Client: What is the target, and which part of it matters here?

Consultant: It is a bacterial protein, the cytotoxic translational repressor of a toxin-antitoxin stability system. The site includes the edge of a beta sheet and the helices and loops around it. Every structure and binding effect we discuss is a computed prediction, and none is measured.

Client: The target sequence is: MFPPPITVVETATFKNDADSLLGEEERLELITSLARNPEAGKVMPGTGGVRKLRFARAHEGKSGGYRVIYYFYNEDMPLFALMLYPKNAKCSLTQGERNALKQLARELIDSYNPR

The starting minibinder, 66 residues long, is: ESKVKRVWRVRRSYWKNLDERNRIIEELKKGEREADKTQIDKEGIVSSFTLPDGNHIVLFQPAPEQ

Co-folded model of the target and the binder:
Amino acid sequence: MFPPPITVVETATFKNDADSLLGEEERLELITSLARNPEAGKVMPGTGGVRKLRFARAHEGKSGGYRVIYYFYNEDMPLFALMLYPKNAKCSLTQGERNALKQLARELIDSYNPR
Amino acid sequence: ESKVKRVWRVRRSYWKNLDERNRIIEELKKGEREADKTQIDKEGIVSSFTLPDGNHIVLFQPAPEQ
């Protein structure tokens, strides 16, 4: 209540993933949860602050679930929802993917807080 | 196959209209631009706008005081 939820920007990649993987209610629940608790996901090592959140469907069993890759720096910037994938499609990001996310995170900061 | 390419697509899809994205966000916050979709629920008002490059902006505003 004290802090309002922050603005969320979904990349086209995230939006396409969400359109194919989630129902409307699940998508709203996910985006709202990110907006209200942007630090819920854990920072992935080597990514410059990109986070991974484990998201389970409300009625899913043990194996149903998704991974949400997003970037949150502070409340002065939008939260960027970058990728969404089901748990069983990808175990972890490669080092190349982590390096690319690190570069993206730096570019996001520079675009909002140029030095 | 394309798992590595997914991260690459994220990076490319983000950068197309950075300045316009920032301007549109500010216009939506001020009410100077009409959102594509607006939903009201018990937690507040959720507005969204899809940019020409496919990126999607979701704005949250507090619920009206009762």
């Amino acid at each position: 209540m004290f802090p309002p939820p922050i603005t969320v920007v979904e990349t086209a990649t995230f939006k396409n993933d969400a359109d194919s993987l989630l129902g409307e209610e699940e998508r709203l629940e996910l985006i709202t949860s990110l907006a209200r608790n942007p630090e819920a996901g854990k920072v992935m090592p080597g990514t410059g602050g990109v986070r991974k959140l484990r998201f389970a469907r409300a009625h899913e069993g043990k194996s149903g679930g998704y991974r949400v890759i997003y970037y949150f720096y502070n409340e002065d910037m939008p939260l960027f929802a970058l990728m969404l994938y089901p748990k069983n499609a990808k175990c972890s990001l490669t080092q190349g993917e982590r390096n690319a996310l690190k570069q993206l995170a730096r570019e996001l900061i520079d675009s909002y807080n140029p030095r | 196959e394309s798992k590595v390419k997914r991260v690459w697509r994220v990076r490319r899809s983000y950068w197309k209209n950075l300045d316009e994205r920032n301007r549109i966000i500010e216009e939506l916050k001020k009410g100077e631009r009409e959102a594509d979709k607006t939903q009201i629920d018990k937690e507040g008002i959720v507005s969204s706008f899809t940019l020409p490059d496919g990126n999607h902006i979701v704005l949250f505003q507090p619920a009206p005081e009762q």

How do they meet?

Consultant: The binder's third strand pairs with a target strand, with backbone hydrogen bonds from binder His56 and Val58 to target Glu10 and Val8. Nearby side chains rest against a target helix, and binder Glu43 forms a salt bridge with target Arg36. Each trial is compared with the parent sequence, meaning the best design so far.

Client: Binder Ser13, in the first helix, has no steady target contact. Is binding enhanced by the S13I variant?

Consultant: No, it is predicted to be essentially unaltered. Isoleucine makes no steady contact either. Some packing appears along the binder's first helix and some disappears along its third strand, with no evident net benefit, so serine stays.

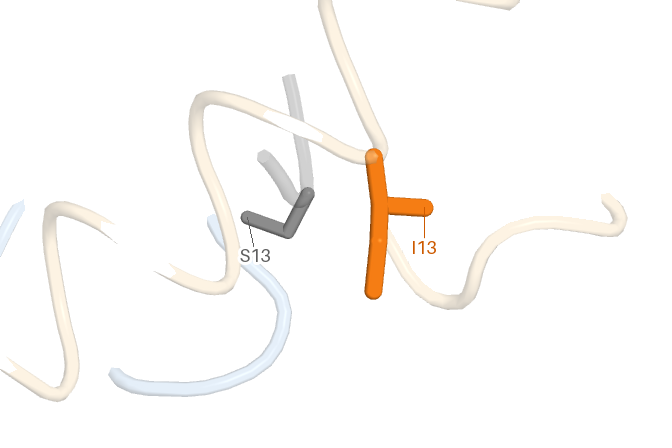
S13I, with the old side chain gray and the new one orange; target residues, blue in these close-ups, are too distant to appear here. Only one of the repeated predictions is pictured each time, with dashes for its possible hydrogen bonds; some don't hold up in repeat predictions, and the text doesn't count them.

Client: Binder Tyr14, in the same helix, only grazes target Tyr112. I'm worried Y14W might wreck binding. Should I be?

Consultant: No, it seems to leave predicted binding alone. The binder shifts its pose, and the larger ring finds no lasting partner on the target. The mutation is not kept.

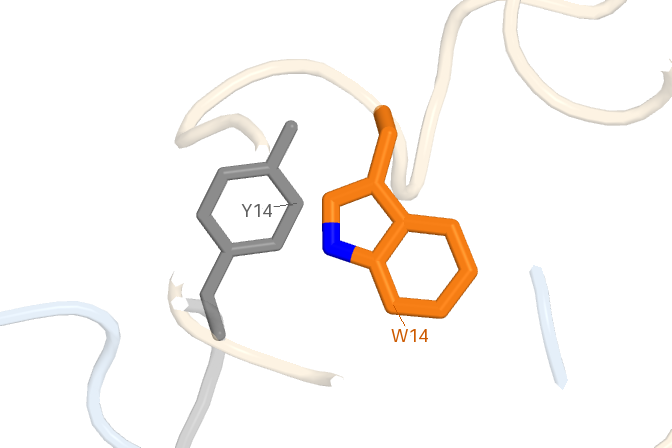
Y14W, with no target residue near enough to draw.

Client: Binder Ile25, in the second helix, lacks a steady target contact. I'm curious whether I25M leaves the target bound more firmly than the parent sequence does.

Consultant: No, less firmly, by prediction, and no reliable bound arrangement emerges. Flexible methionine may support the binder's fold less well than branched isoleucine, though the contacts don't establish that.

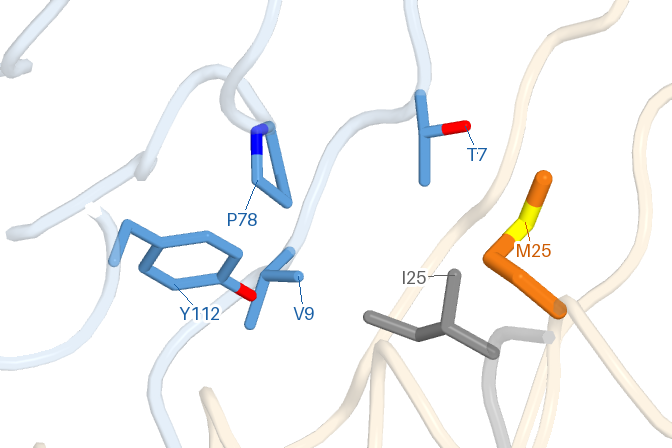
I25M, shown with target Thr7, Val9, Pro78 and Tyr112.

Client: Binder Val46, in the second strand, rests against target Leu28. If V46P were made, would binding suffer?

Consultant: Yes, binding is expected to suffer, and the binder cannot be placed with confidence. Proline lacks a backbone amide hydrogen and restricts the chain's shape, so it probably disturbs the strand.

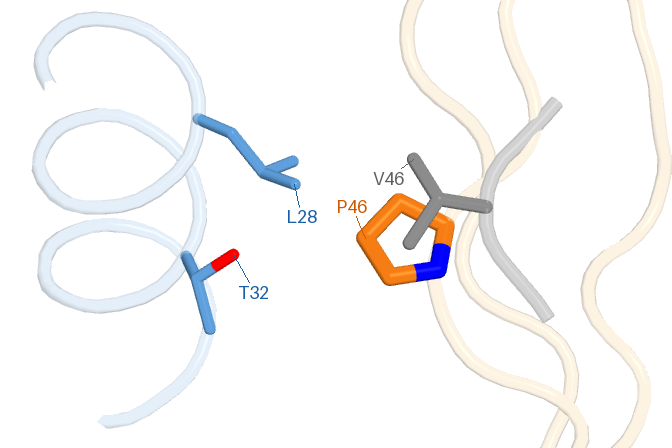
V46P beside target Leu28 and Thr32.

Client: Back to binder Ile25, with no persistent target partner. True or false: with I25T, the binder no longer binds as well as the parent sequence.

Consultant: True, it is predicted to bind less well, and its placement is uncertain. Threonine keeps the branching but is smaller and polar. Since methionine also loses ground, the position may need both isoleucine's shape and its hydrophobic bulk.

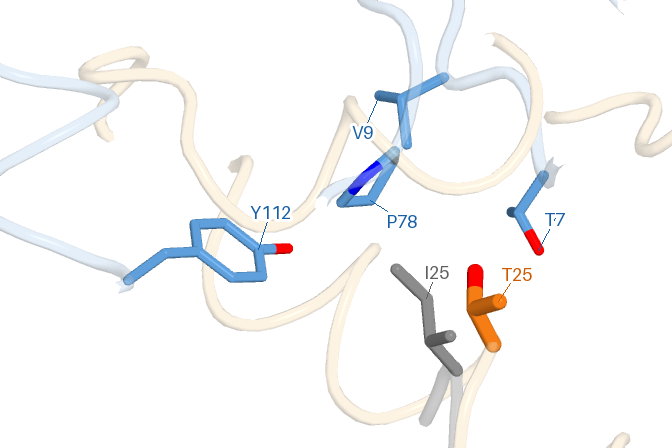
I25T, shown with target Thr7, Val9, Pro78 and Tyr112.

Client: Binder Asp53 sits in the loop before the third strand, without a steady target contact. Does D53V hurt binding?

Consultant: Yes, it hurts predicted binding, leaving no dependable pose. Aspartate often stabilizes turns that valine fits poorly, so the cost may lie in the binder's own shape.

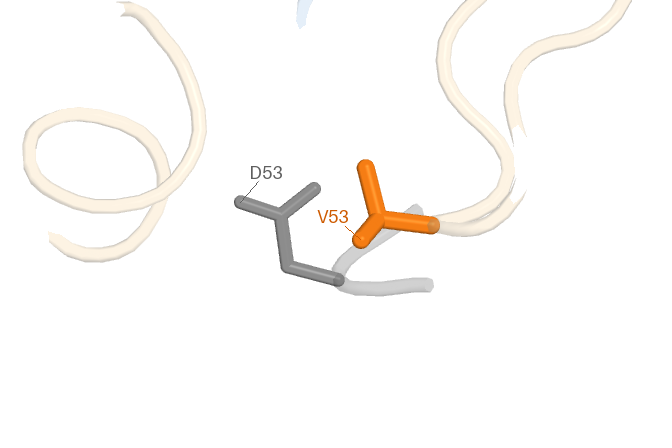
D53V, with no target residue close enough to show.

Client: Binder Phe60, in the third strand, lies against target Pro5, Ile31, Thr32 and Ala35. Is binding enhanced by F60W?

Consultant: No, it is predicted to be diminished, and no convincing complex forms. Tryptophan may be too bulky for this space between the target's strand and helix.

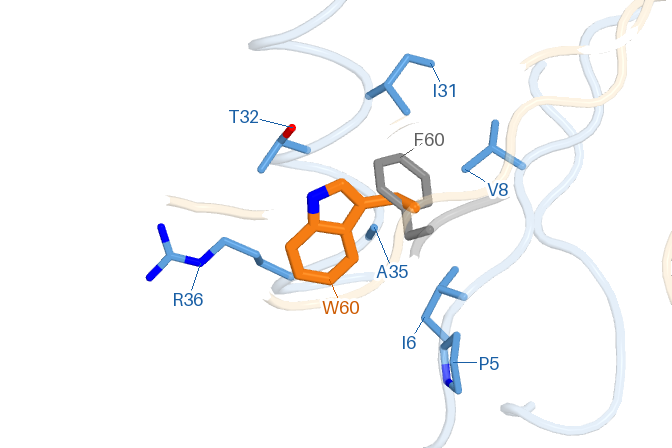
F60W among target Pro5, Ile6, Val8, Ile31, Thr32, Ala35 and Arg36.

Client: Binder Arg11, in the first helix, has no steady hold on the target. Should I worry that R11H might wreck binding?

Consultant: Yes, binding is predicted to worsen, and the pose becomes unreliable. No lost contact explains it, although histidine's weaker tendency to form helices could contribute.

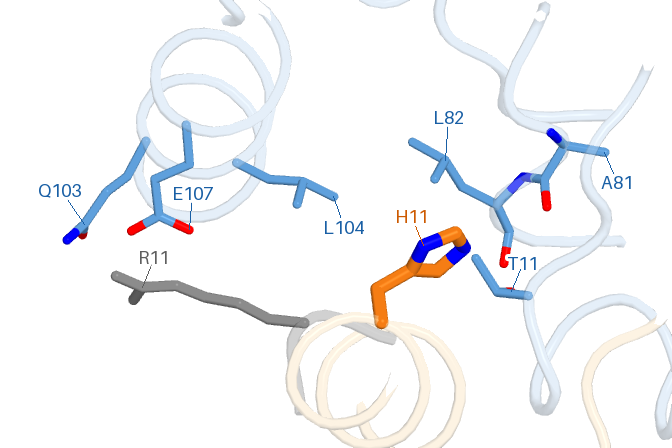
R11H, shown with target Thr11, Leu82, Leu104 and Glu107.

Client: Nearby binder Arg9 also lacks a steady partner. I'd appreciate your insight: does R9L leave the target bound more firmly?

Consultant: No, less firmly in the prediction, with no trustworthy placement. The contacts offer no explanation. The parent sequence is still the starting design.

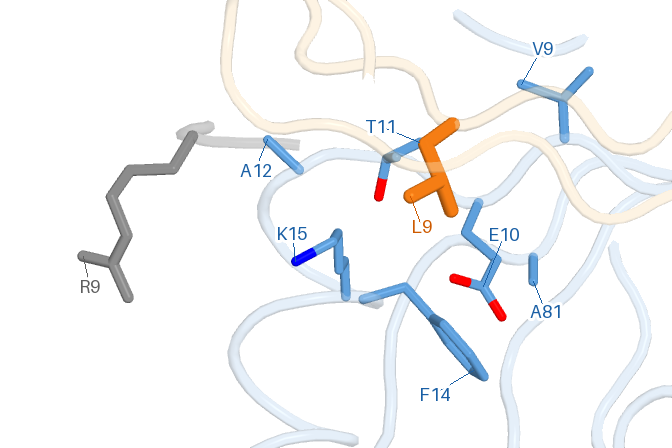
R9L, shown with target Val9, Glu10, Thr11, Ala12 and Lys15.

Client: Binder Val58, in the third strand, pairs its backbone with target Val8 and touches target Ile31. If V58R were made, would binding suffer?

Consultant: No, it is expected to hold steady. Arginine keeps the backbone bond, lies against target Val8, Glu10 and Ile31, and forms a salt bridge with that glutamate. It also approaches target Arg27, where repulsion may cancel the gain. Valine stays.

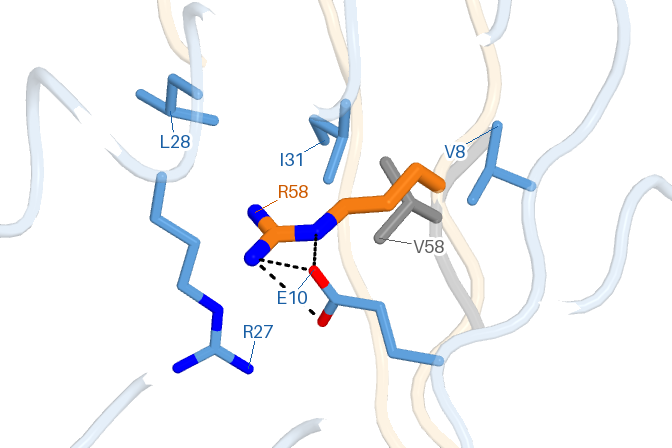
V58R among target Val8, Glu10, Arg27, Leu28 and Ile31.

Client: Binder His56, on the same strand, bonds to the backbone of target Glu10 and leans on that residue and target Lys15. True or false: with H56V, the binder no longer binds as well as the parent sequence.

Consultant: False; it is predicted to bind far better, and H56V is carried forward. Valine keeps the same contacts. Elsewhere, binder Leu18 meets target Tyr112, while binder Leu59 loses touch with target Thr7. Valine strongly favors beta strands, so it probably steadies the binder strand that pairs with the target.

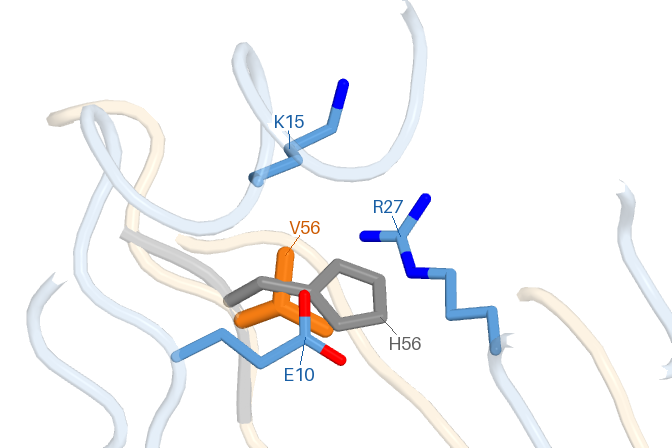
H56V beside target Glu10, Lys15 and Arg27.

Client: In this parent sequence, binder Tyr14 rests on target Leu108. Does Y14F hurt binding?

Consultant: No, predicted binding is essentially unchanged. Phenylalanine touches target Thr11, Phe80, Leu82, Leu104 and Leu108, but the broader contact brings no clear advantage. The position seems tolerant of different aromatic rings, and tyrosine stays.

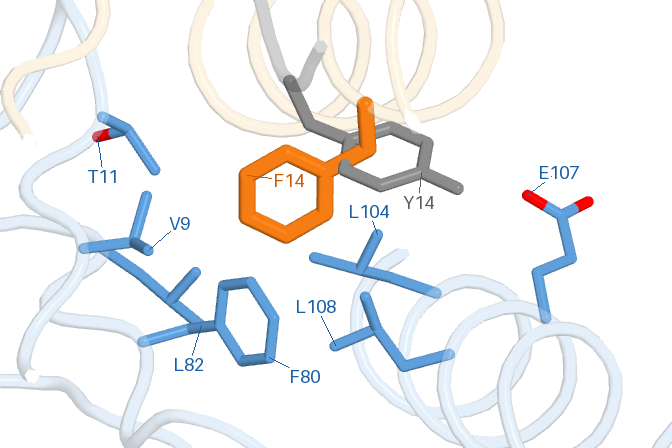
Y14F among target Thr11, Phe80, Leu82, Leu104 and Leu108.

Client: Binder Val10, in the first helix, just brushes target Thr11 and Thr13. Is binding enhanced by V10N?

Consultant: Yes, it is predicted to be enhanced, and V10N joins the parent sequence. The asparagine has no steady contact here, but binder Lys3 gains a salt bridge with target Asp17 and a hydrogen bond to the backbone of target Leu84. A polar residue may let the helix settle better near the target's threonines, though the evidence is indirect.

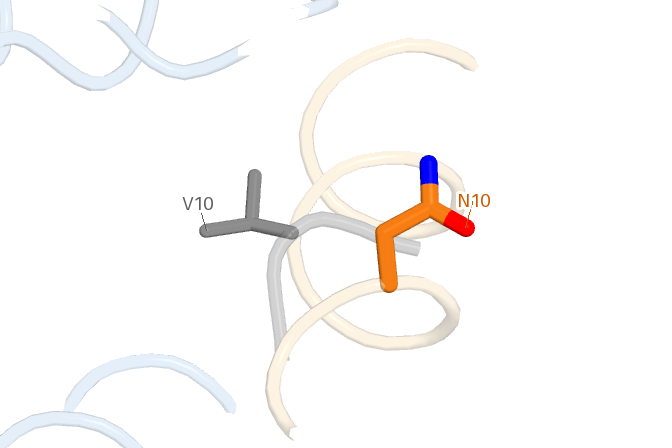
V10N, with no target residue near enough to draw.

Client: Binder Arg11 now touches target Leu104 and forms a salt bridge with target Glu107. I'm worried R11L might wreck binding. Should I be?

Consultant: No, it is expected to enhance binding, and R11L is kept. Leucine gives up the salt bridge and nestles against target Thr11, Phe80, Leu82 and Leu104. Binder Asn10 and Trp8 also gain contacts, while some others along the helix drop away. This largely hydrophobic patch probably suits a nonpolar, helix-friendly side chain better than arginine or histidine.

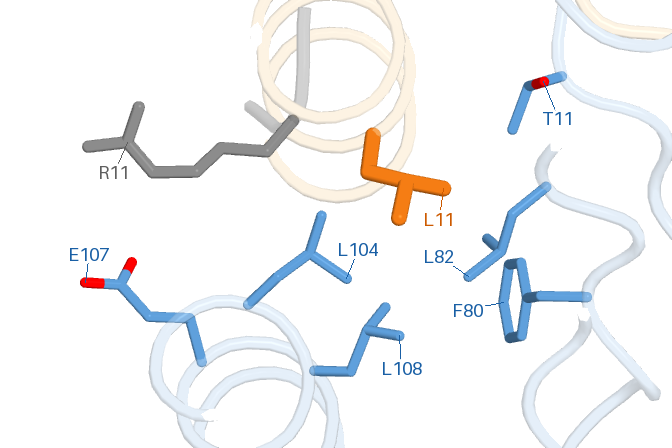
R11L among target Thr11, Phe80, Leu82, Leu104, Glu107 and Leu108.

Client: Binder Phe60 now pairs its backbone with target Ile6 and lies against target Thr32, Ala35 and Arg36. I'm curious whether F60D leaves the target bound more firmly.

Consultant: No, less firmly, as computed. Aspartate forms a salt bridge with target Arg36, but the backbone bond goes, as do contacts from binder Lys29 to target Pro5 and from binder Gln61 and Pro62 to target Pro3. A charge pair apparently cannot replace the ring in seating this end of the strand.

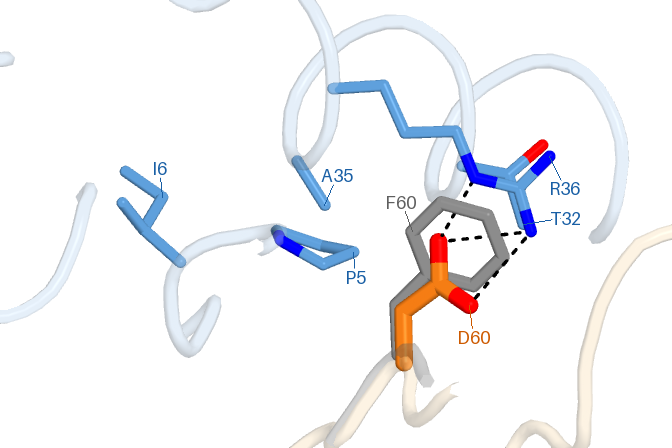
F60D among target Pro5, Ile6, Thr32, Ala35 and Arg36.

Client: Next door, binder Leu59 is again touching target Thr7. If L59F were made, would binding suffer?

Consultant: Yes, predicted binding would suffer, so leucine stays. Phenylalanine touches the same threonine, and binder Gln39 even gains contact with target Glu24, so the contacts don't explain the loss.

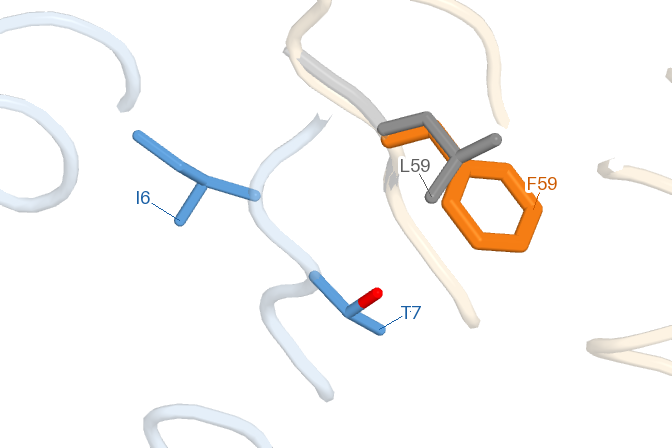
L59F beside target Ile6 and Thr7.

Client: Binder Trp15, in the first helix, lies against target Glu107, Leu108 and Ser111. True or false: with W15L, the binder no longer binds as well as the parent sequence.

Consultant: False; it is predicted to bind better, and W15L is carried forward. Leucine keeps target Leu108 and Ser111 and lets go of Glu107. The smaller side chain may fit more comfortably between the helices while still covering the target's leucine.

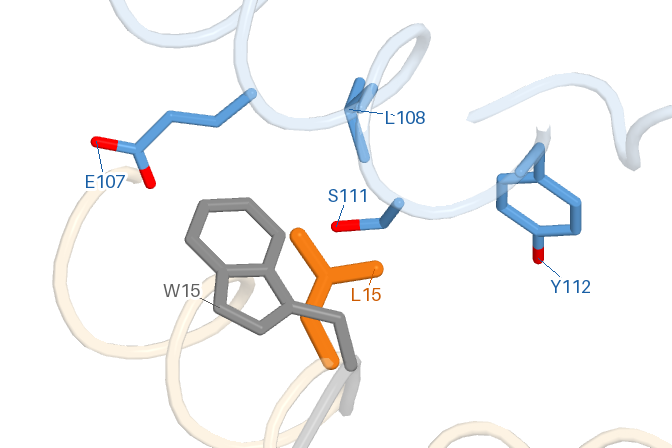
W15L beside target Glu107, Leu108, Ser111 and Tyr112.

Client: Binder Phe60 still pairs with target Ile6 and touches target Thr32, Ala35 and Arg36. Does F60Y hurt binding?

Consultant: No, modelled binding is essentially unchanged. Tyrosine keeps all those contacts, suggesting that the shared six-membered ring matters and the hydroxyl adds little. Phenylalanine stays.

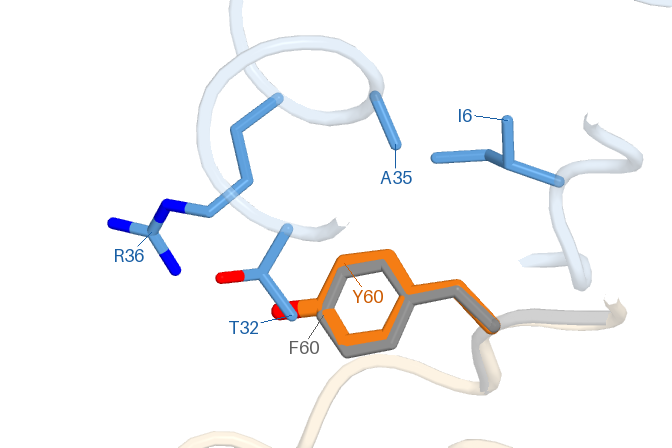
F60Y among target Ile6, Thr32, Ala35 and Arg36.

Client: Which design ranks best overall?

Consultant: The V10N/R11L/W15L/H56V variant, which has a confidently modelled interface and is predicted to bind far better than the start. Its sequence is: ESKVKRVWRNLRSYLKNLDERNRIIEELKKGEREADKTQIDKEGIVSSFTLPDGNVIVLFQPAPEQ

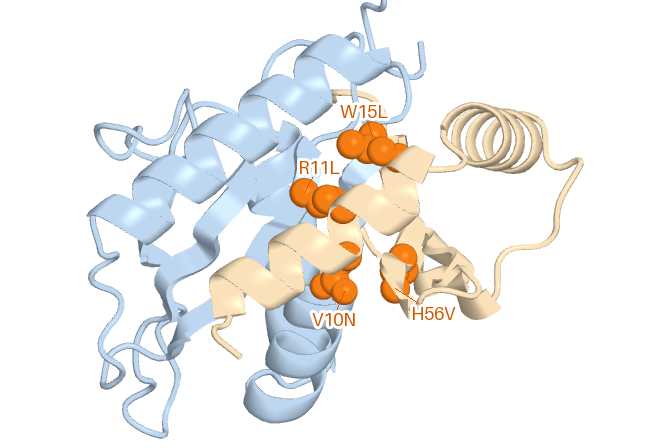
The whole final complex, with the target pale blue, the binder pale orange and the V10N/R11L/W15L/H56V side chains as orange spheres.

Client: What does this target want from a binder?

Consultant: The predictions favor a strand that extends the target's sheet, with binder positions 56, 58 and 60 bonding to the backbones of target Glu10, Val8 and Ile6. Strand-forming valine at 56 gives the largest predicted gain. Position 58 accepts valine or arginine, 59 prefers leucine to phenylalanine, and 60 suits phenylalanine or tyrosine.

They also favor a helix covering the target's hydrophobic patch around Phe80, Leu82, Leu104 and Leu108, with leucines at binder positions 11 and 15 and room for an aromatic ring at 14. Polar residues serve the patch's border: in the final complex, binder Asn10 hydrogen bonds to target Thr13, and binder Lys3 pairs with target Asp17.

Within the binder, the predictions argue against proline at strand position 46, and against tryptophan or aspartate at 60. They also favor keeping Arg9, Ile25 and Asp53, where the mutations tried weaken predicted binding even though none has a steady target contact at the start. Across these trials, they reward a well-supported strand and fitted hydrophobic packing more than a salt bridge at position 11, 58 or 60.